The target is holo-[acyl-carrier-protein] synthase from Bacillota.

Target sequence: MILGVGVDIIEINRIEKIIKKNKRFLTKIYTNRELDYLKEKNFESYAGYFCAKEAVSKALGTGITFKWTDIEILKDGSVPIVVLHNKAFQAANQKGIKRVHISISHCRDYATAFAVAEG

Starting minibinder: MTVKDAAGIISRDYDQVKVYHRGEILVNDEAREFLRDNIEAEILYIEVSEFEGKSILTVVIRN

Modelled complex:
Amino acid sequence: MILGVGVDIIEINRIEKIIKKNKRFLTKIYTNRELDYLKEKNFESYAGYFCAKEAVSKALGTGITFKWTDIEILKDGSVPIVVLHNKAFQAANQKGIKRVHISISHCRDYATAFAVAEG
Amino acid sequence: MTVKDAAGIISRDYDQVKVYHRGEILVNDEAREFLRDNIEAEILYIEVSEFEGKSILTVVIRN
Repeated sequence: MILGVGVDIIEINRIEKIIKKNKRFLTKIYTNRELDYLKEKNFESYAGYFCAKEAVSKALGTGITFKWTDIEILKDGSVPIVVLHNKAFQAANQKGIKRVHISISHCRDYATAFAVAEG
Repeated sequence: MTVKDAAGIISRDYDQVKVYHRGEILVNDEAREFLRDNIEAEILYIEVSEFEGKSILTVVIRN
């Protein structure tokens, strides 16, 4: 049963400007494992992960009411895996969410992500 | 690394156990059962952490 959906879209240039202006943004938004993956990627990937966390938070029904790093995106090859920590996990567990799926896409100027929470 | 290879970490006593497998989140008894029954499963990531005074094992299983 679908218990929530979320979508987010952002200009890649906005993420690029924030990262260049304030390096604390990186550790606020991304986990160390995510940064290890992203360090060899372009800004569209950073924007995509940002969108994915926003989309997941909307699918949980909470928005980002916890640390951004409580929603973690891992890759197994090309397949994204959502791992929920701490307060994000508690929120999902309380709603009976058993699966979270995401898809991330971008074009030249925008990144977007979609999330589905199932029970 | 497989679940069998990580047995020393996995066998410890935790307040919460989470297993992520093929998009599904297994918690506590279901997670412990999965780990017992699937010792050859390959681990993508394993972490011991603490939140609100509770010890937590998180295991993410490779597809």

All structures and mutation effects here come from computational predictions, not measurements.

## Mutant 1: Y20A/I25Y

If we make Y20A/I25Y, do we lose affinity? Yes, predicted affinity falls far below that of the starting design, our first baseline.

The binder's Y20, on strand 1, rests on target V83 and hydrogen-bonds to the backbone of target L84. Alanine does neither. On strand 2, the new Y25 still touches target F89 and adds a hydrogen bond to the target's V82 backbone. The missing ring at 20 is a plausible cause, though both mutations may contribute.

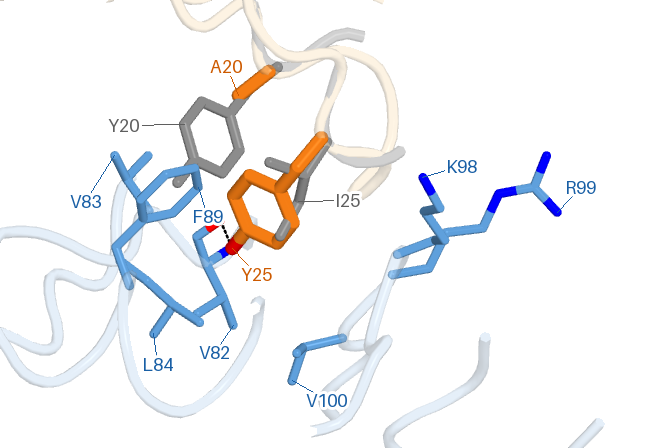
Y20A/I25Y, with old side chains in gray, new ones in orange and target residues, including V83, L84 and F89, in blue. These views use one predicted model apiece and draw its polar contacts as dashes; only those that persist from model to model count as bonds in the text.

## Mutant 2: L44V

What is the expected affinity change for L44V? A decrease.

The binder's L44, on strand 3, only grazes target K75, D76 and I81. The shorter valine still brushes K75 and D76 but no longer reaches I81. Leucine's reach may be useful, though such faint contacts hardly explain the result.

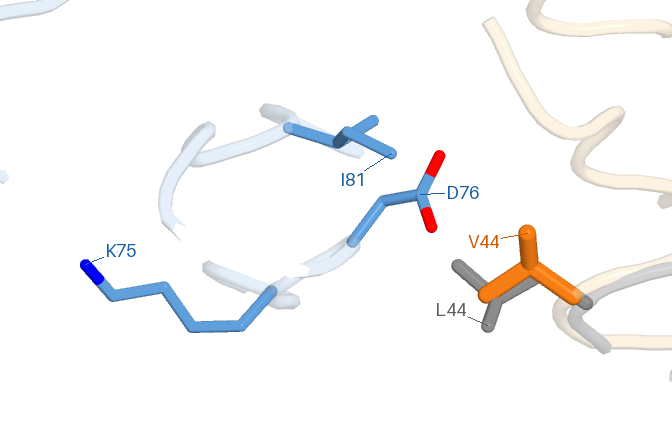
L44V beside target K75, D76 and I81.

## Mutant 3: Y20K/E52D

Does Y20K/E52D bind more tightly or more loosely than the baseline? Far more loosely, the prediction says.

In the baseline, Y20 meets target V83 and L84, while loop residue E52 hydrogen-bonds to target Q90. The mutant cannot be placed reliably on the target, so its contacts are unknown. A charged lysine probably suits nonpolar V83 poorly, and aspartate may be too short to reach Q90.

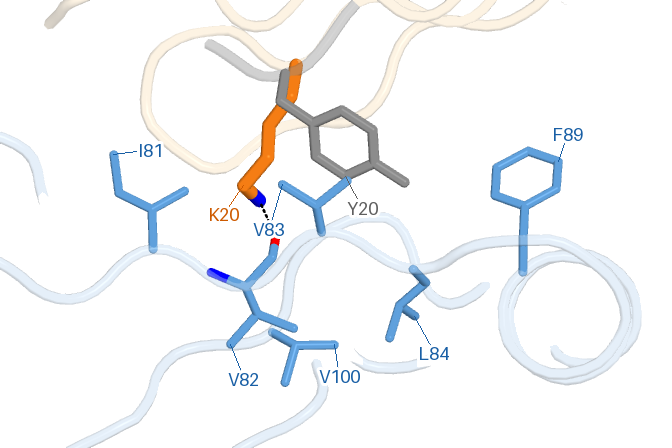
Y20K with target V83, L84 and F89.

## Mutant 4: E24R

Does E24R bring about stronger binding than the baseline's? Yes, stronger binding is predicted, and E24R joins the baseline.

This is surprising. The binder's E24, on strand 2, forms a salt bridge with target R99. Arginine still lies against R99 but puts two positive charges close together. Arginines can stack their flat ends, which might offset the repulsion, but the contacts alone do not account for the gain.

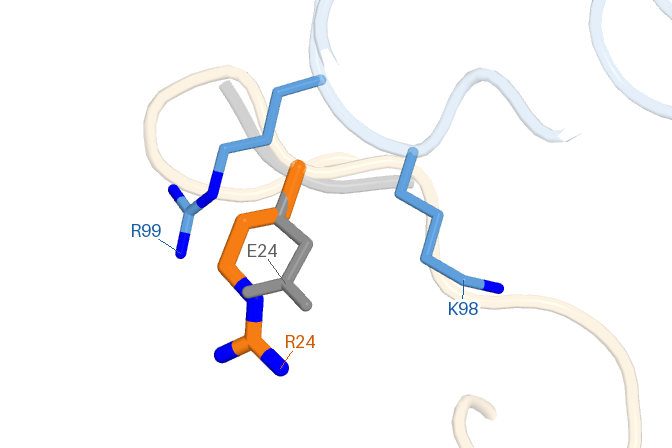
E24R next to target K98 and R99.

## Mutant 5: G23A

Is the binder improved by G23A? It appears so: predicted binding strengthens, and we carry G23A forward.

This binder loop position makes a backbone-to-backbone hydrogen bond with target V100. Alanine preserves it and adds contact with target H101. The extra methyl group probably supplies useful packing, and it may also steady the loop, since alanine is less flexible than glycine.

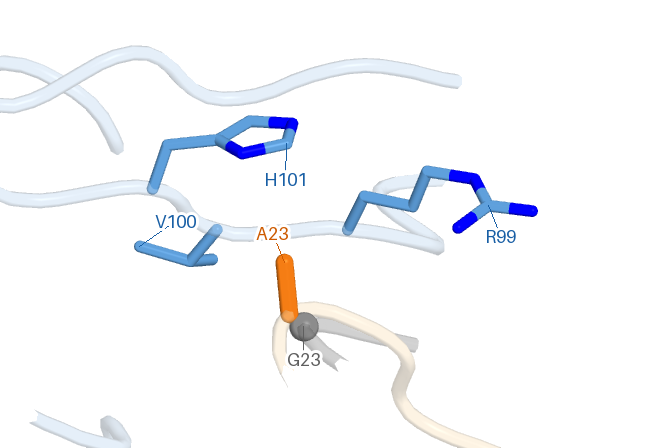
G23A alongside target R99, V100 and H101.

## Mutant 6: Y45F/E47D

If we make Y45F/E47D, do we lose affinity? No, computed affinity is about the same, and the baseline stays as it is.

On binder strand 3, Y45 hydrogen-bonds to target R33 and E72, and E47 forms a salt bridge with R33. All of these disappear, but the phenylalanine ring stays against target R33 and L74 and also meets V83. Either the polar links add little, or the new packing makes up for them.

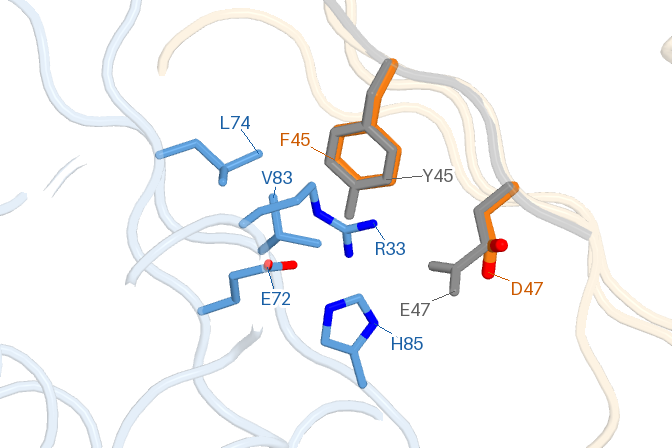
Y45F/E47D near target R33, E72, L74 and V83.

## Mutant 7: Q16F/R24I

What affinity change should we expect from Q16F/R24I? A decrease is predicted.

On binder strand 1, F16 touches target F89 as glutamine did. The binder's I24 stays against target R99 and removes the pairing of like charges. Both look reasonable on paper, and the contacts reveal no clear culprit. Making contact residues more hydrophobic is no guarantee of improvement.

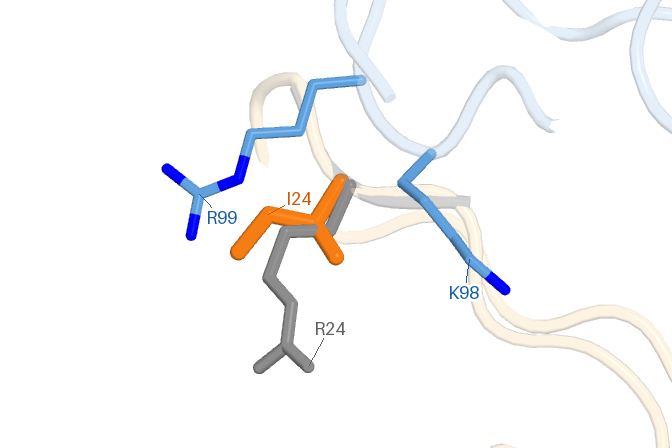
R24I beside target K98 and R99.

## Mutant 8: Y20F/I43L

Would Y20F/I43L hold the target more tightly or more loosely? More tightly, according to the prediction, so both mutations join E24R and G23A in the baseline.

Without its hydroxyl, binder residue 20 gives up the hydrogen bond to the target's L84 backbone and nestles against both V83 and L84. Binder V60 switches from target I81 to V83, and binder L44 and N63 settle against target D76. Loop residue 43 has no lasting target contact before or after. A better nonpolar fit for F20 is the likelier explanation, although L43 could help indirectly.

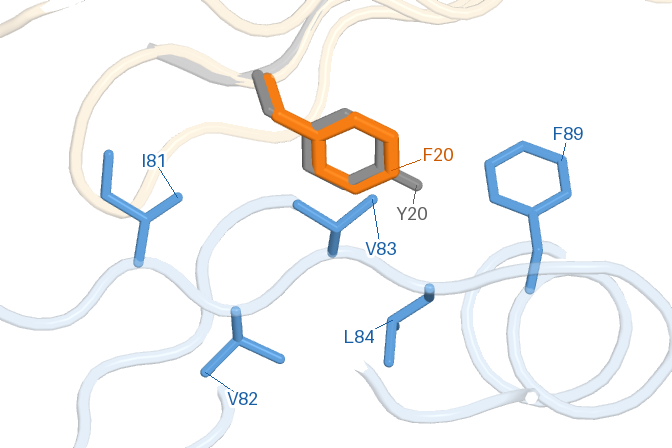
Y20F among target I81, V83, L84 and F89.

## Mutant 9: F51H/V60M

Does F51H/V60M produce stronger binding? No, modelled binding weakens sharply.

On binder strand 3, F51 lies against target N86 and K87; histidine gains a hydrogen bond to N86 but loses K87. On strand 4, M60 leaves target V83 for L74 and I81. The binder also loses Y45's hydrogen bond to target E72 and N63's packing against target D76. Methionine may crowd its neighbors, though its effect cannot be separated from histidine's.

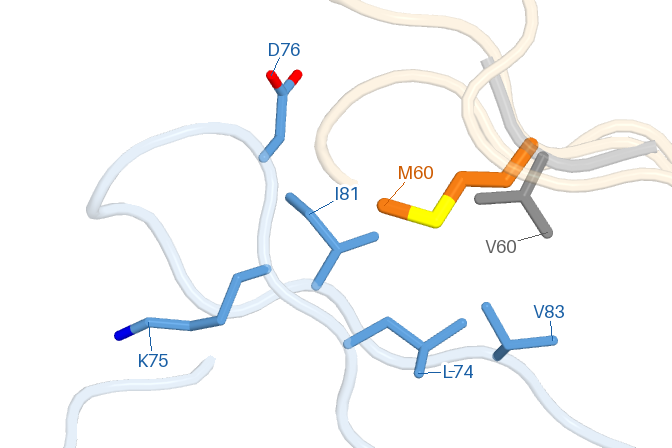
V60M with target L74, D76, I81 and V83.

## Mutant 10: K18F/Y45N

Is the binder improved by K18F/Y45N? It appears not; predicted binding worsens.

The binder's K18, on strand 1, leans on target F89 and hydrogen-bonds to the target's L84 backbone. Phenylalanine can only do the former. Binder N45 still touches target R33 but lacks tyrosine's hydrogen bonds and its contact with target L74. Since mutant 6 tolerates losing those bonds, the ring at 45 and the lysine's hydrogen bond are the stronger suspects.

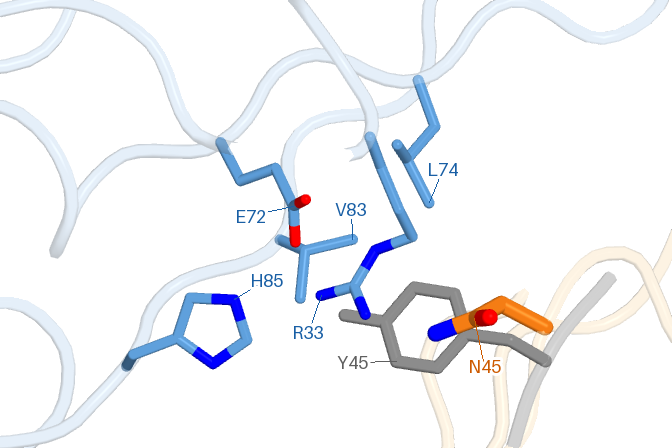
Y45N near target R33, E72 and L74.

## Mutant 11: V60L

If we make V60L, do we lose affinity? Yes, computed affinity falls.

Leucine keeps valine's contact with target V83 and extends to L74. As in the methionine mutant, however, binder Y45 loses its hydrogen bond to target E72, and binder N63 its packing against target D76. The repeated pattern suggests that a larger side chain at 60 disturbs the surrounding fit.

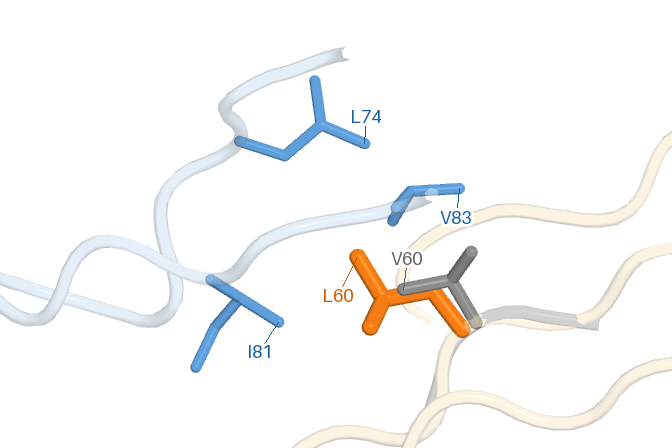
V60L beside target L74, I81 and V83.

## Mutant 12: K18I/F20I

What is the expected affinity change for K18I/F20I? A drop.

Binder I18 stays on target F89, but its side chain cannot hydrogen-bond to the target's L84 backbone. Binder I20 keeps target V83 but no longer touches L84, and binder V60 slips off V83. Both mutations thus let go of L84, which may explain the loss.

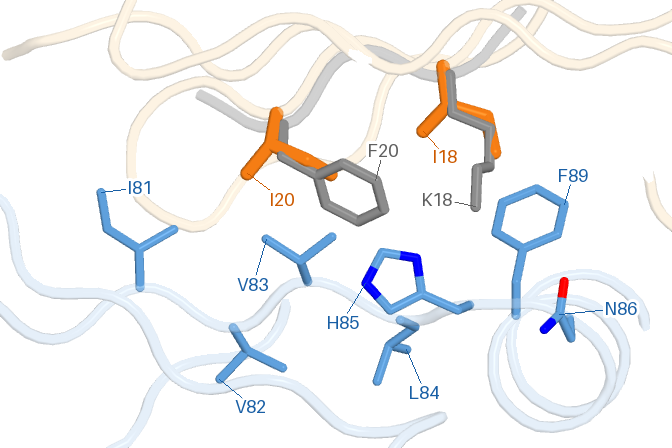
K18I/F20I with target V83, L84 and F89.

## Mutant 13: I25V/E52R

Does I25V/E52R bind more tightly or more loosely than the baseline? Much more loosely in the prediction, unfortunately.

Binder V25, though smaller, retains isoleucine's contacts with target F89 and K98, including the backbone hydrogen bond. Binder R52 gives up glutamate's hydrogen bond to target Q90 and brings a positive charge near target K87. The charge reversal is the more visible problem, but valine may contribute, and E24R shows that like charges are not always costly.

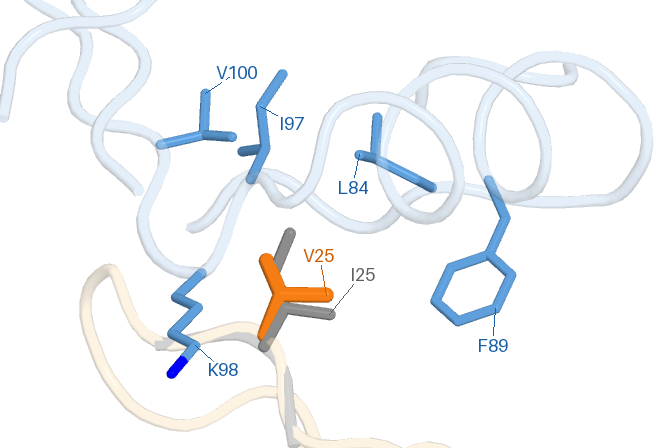
I25V among target L84, F89, I97 and K98.

## Mutant 14: F20L/R24S

Does F20L/R24S strengthen binding? No, predicted binding is far weaker.

Like isoleucine before it, leucine at binder position 20 touches target V83 but misses L84, and binder V60 again loses V83. Meanwhile, the short S24 only skims target K98 and R99, where arginine lay against R99. Reduced packing at both sites probably contributes.

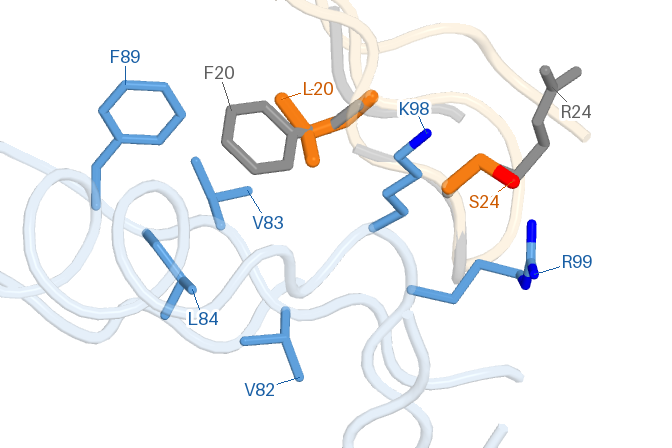
F20L/R24S near target V83, L84, K98 and R99.

## Mutant 15: K18Y/F20Y

Is the binder improved by K18Y/F20Y? Apparently not; modelled binding worsens.

Binder Y20 recovers its hydrogen bond to the target's L84 backbone and touches V82 and V83, but gives up packing against L84. Binder Y18 keeps target F89 while losing lysine's hydrogen bond. The binder's Q16 and I25 both lose touch with F89, perhaps displaced by the bulky ring at 18.

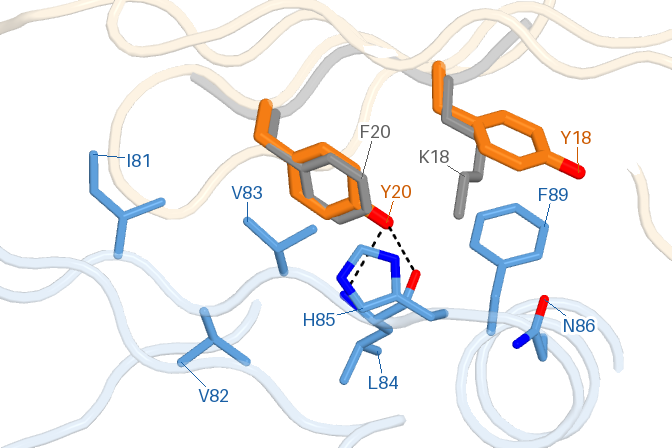
K18Y/F20Y alongside target V82, V83, L84 and F89.

## Mutant 16: I25Y

If we make I25Y alone, do we lose affinity? Yes, predicted affinity declines.

Tyrosine preserves isoleucine's contacts with target F89 and K98, adds I97, and hydrogen-bonds to the target backbone at N93 and I97. These richer contacts do not explain the decline. The ring may fit less comfortably than isoleucine, and its new hydrogen bonds may merely replace ones made with water.

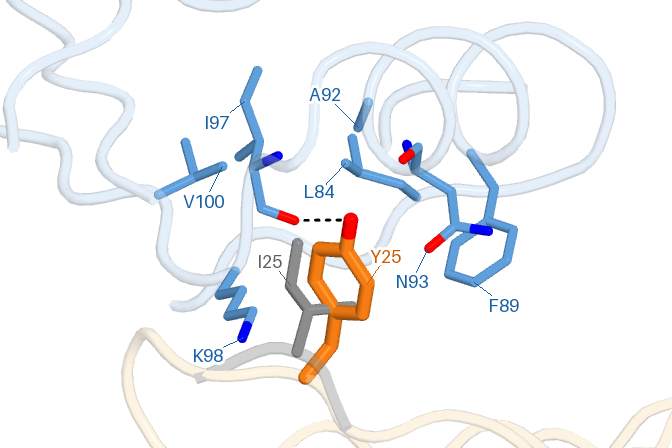
I25Y with target F89, N93, I97 and K98.

## Mutant 17: I25Q

What affinity change is expected for I25Q? A decrease.

Glutamine keeps the packing and backbone hydrogen bond with target K98 and bonds to the target's I97 backbone, but it loses F89. Elsewhere, binder F20 picks up target F89, and binder E30 forms a salt bridge with target K98. These gains apparently cannot replace a compact, nonpolar side chain at 25.

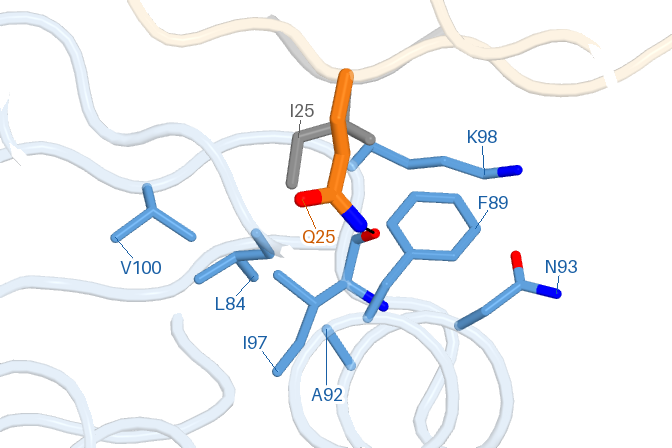
I25Q near target F89, I97 and K98.

## What this target wants

The best design overall is Y20F/G23A/E24R/I43L. It is predicted to bind far better than the starting design, and its interface is modelled with confidence.

Final sequence: MTVKDAAGIISRDYDQVKVFHRARILVNDEAREFLRDNIEAELLYIEVSEFEGKSILTVVIRN

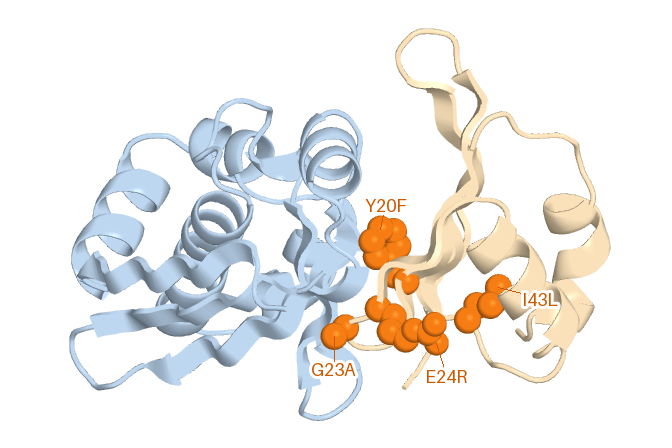
The final complex, with the target in pale blue, the binder in pale orange and side chains that differ from the start as orange spheres.

The predictions favor a binder that covers the target's nonpolar V83, L84 and F89 while hydrogen-bonding to nearby backbone. At binder position 20, that means an aromatic ring, preferably phenylalanine. At 18, it means lysine, which both touches F89 and bonds to the L84 backbone. Both preferences are inferred from double mutants.

Single mutants give firmer guidance. Where the binder's backbone pairs with target K98 and V100, the predictions favor alanine over glycine at 23, arginine over glutamate at 24, and isoleucine over tyrosine or glutamine at 25. They also prefer leucine to valine at 44, but valine to leucine at 60.

More tentatively, they favor keeping tyrosine or phenylalanine at binder position 45, against target R33 and L74, along with phenylalanine at 51 and glutamate at 52. The salt bridge from binder E47 appears dispensable, at least alongside Y45F.

The binder changes to avoid, by these predictions, are removing the ring at 20, replacing lysine at 18 with a hydrophobic or aromatic residue, adding bulk at 25 or 60, and probably placing a positive charge at 52. Close fit appears to matter more to this target than extra hydrogen bonds or salt bridges.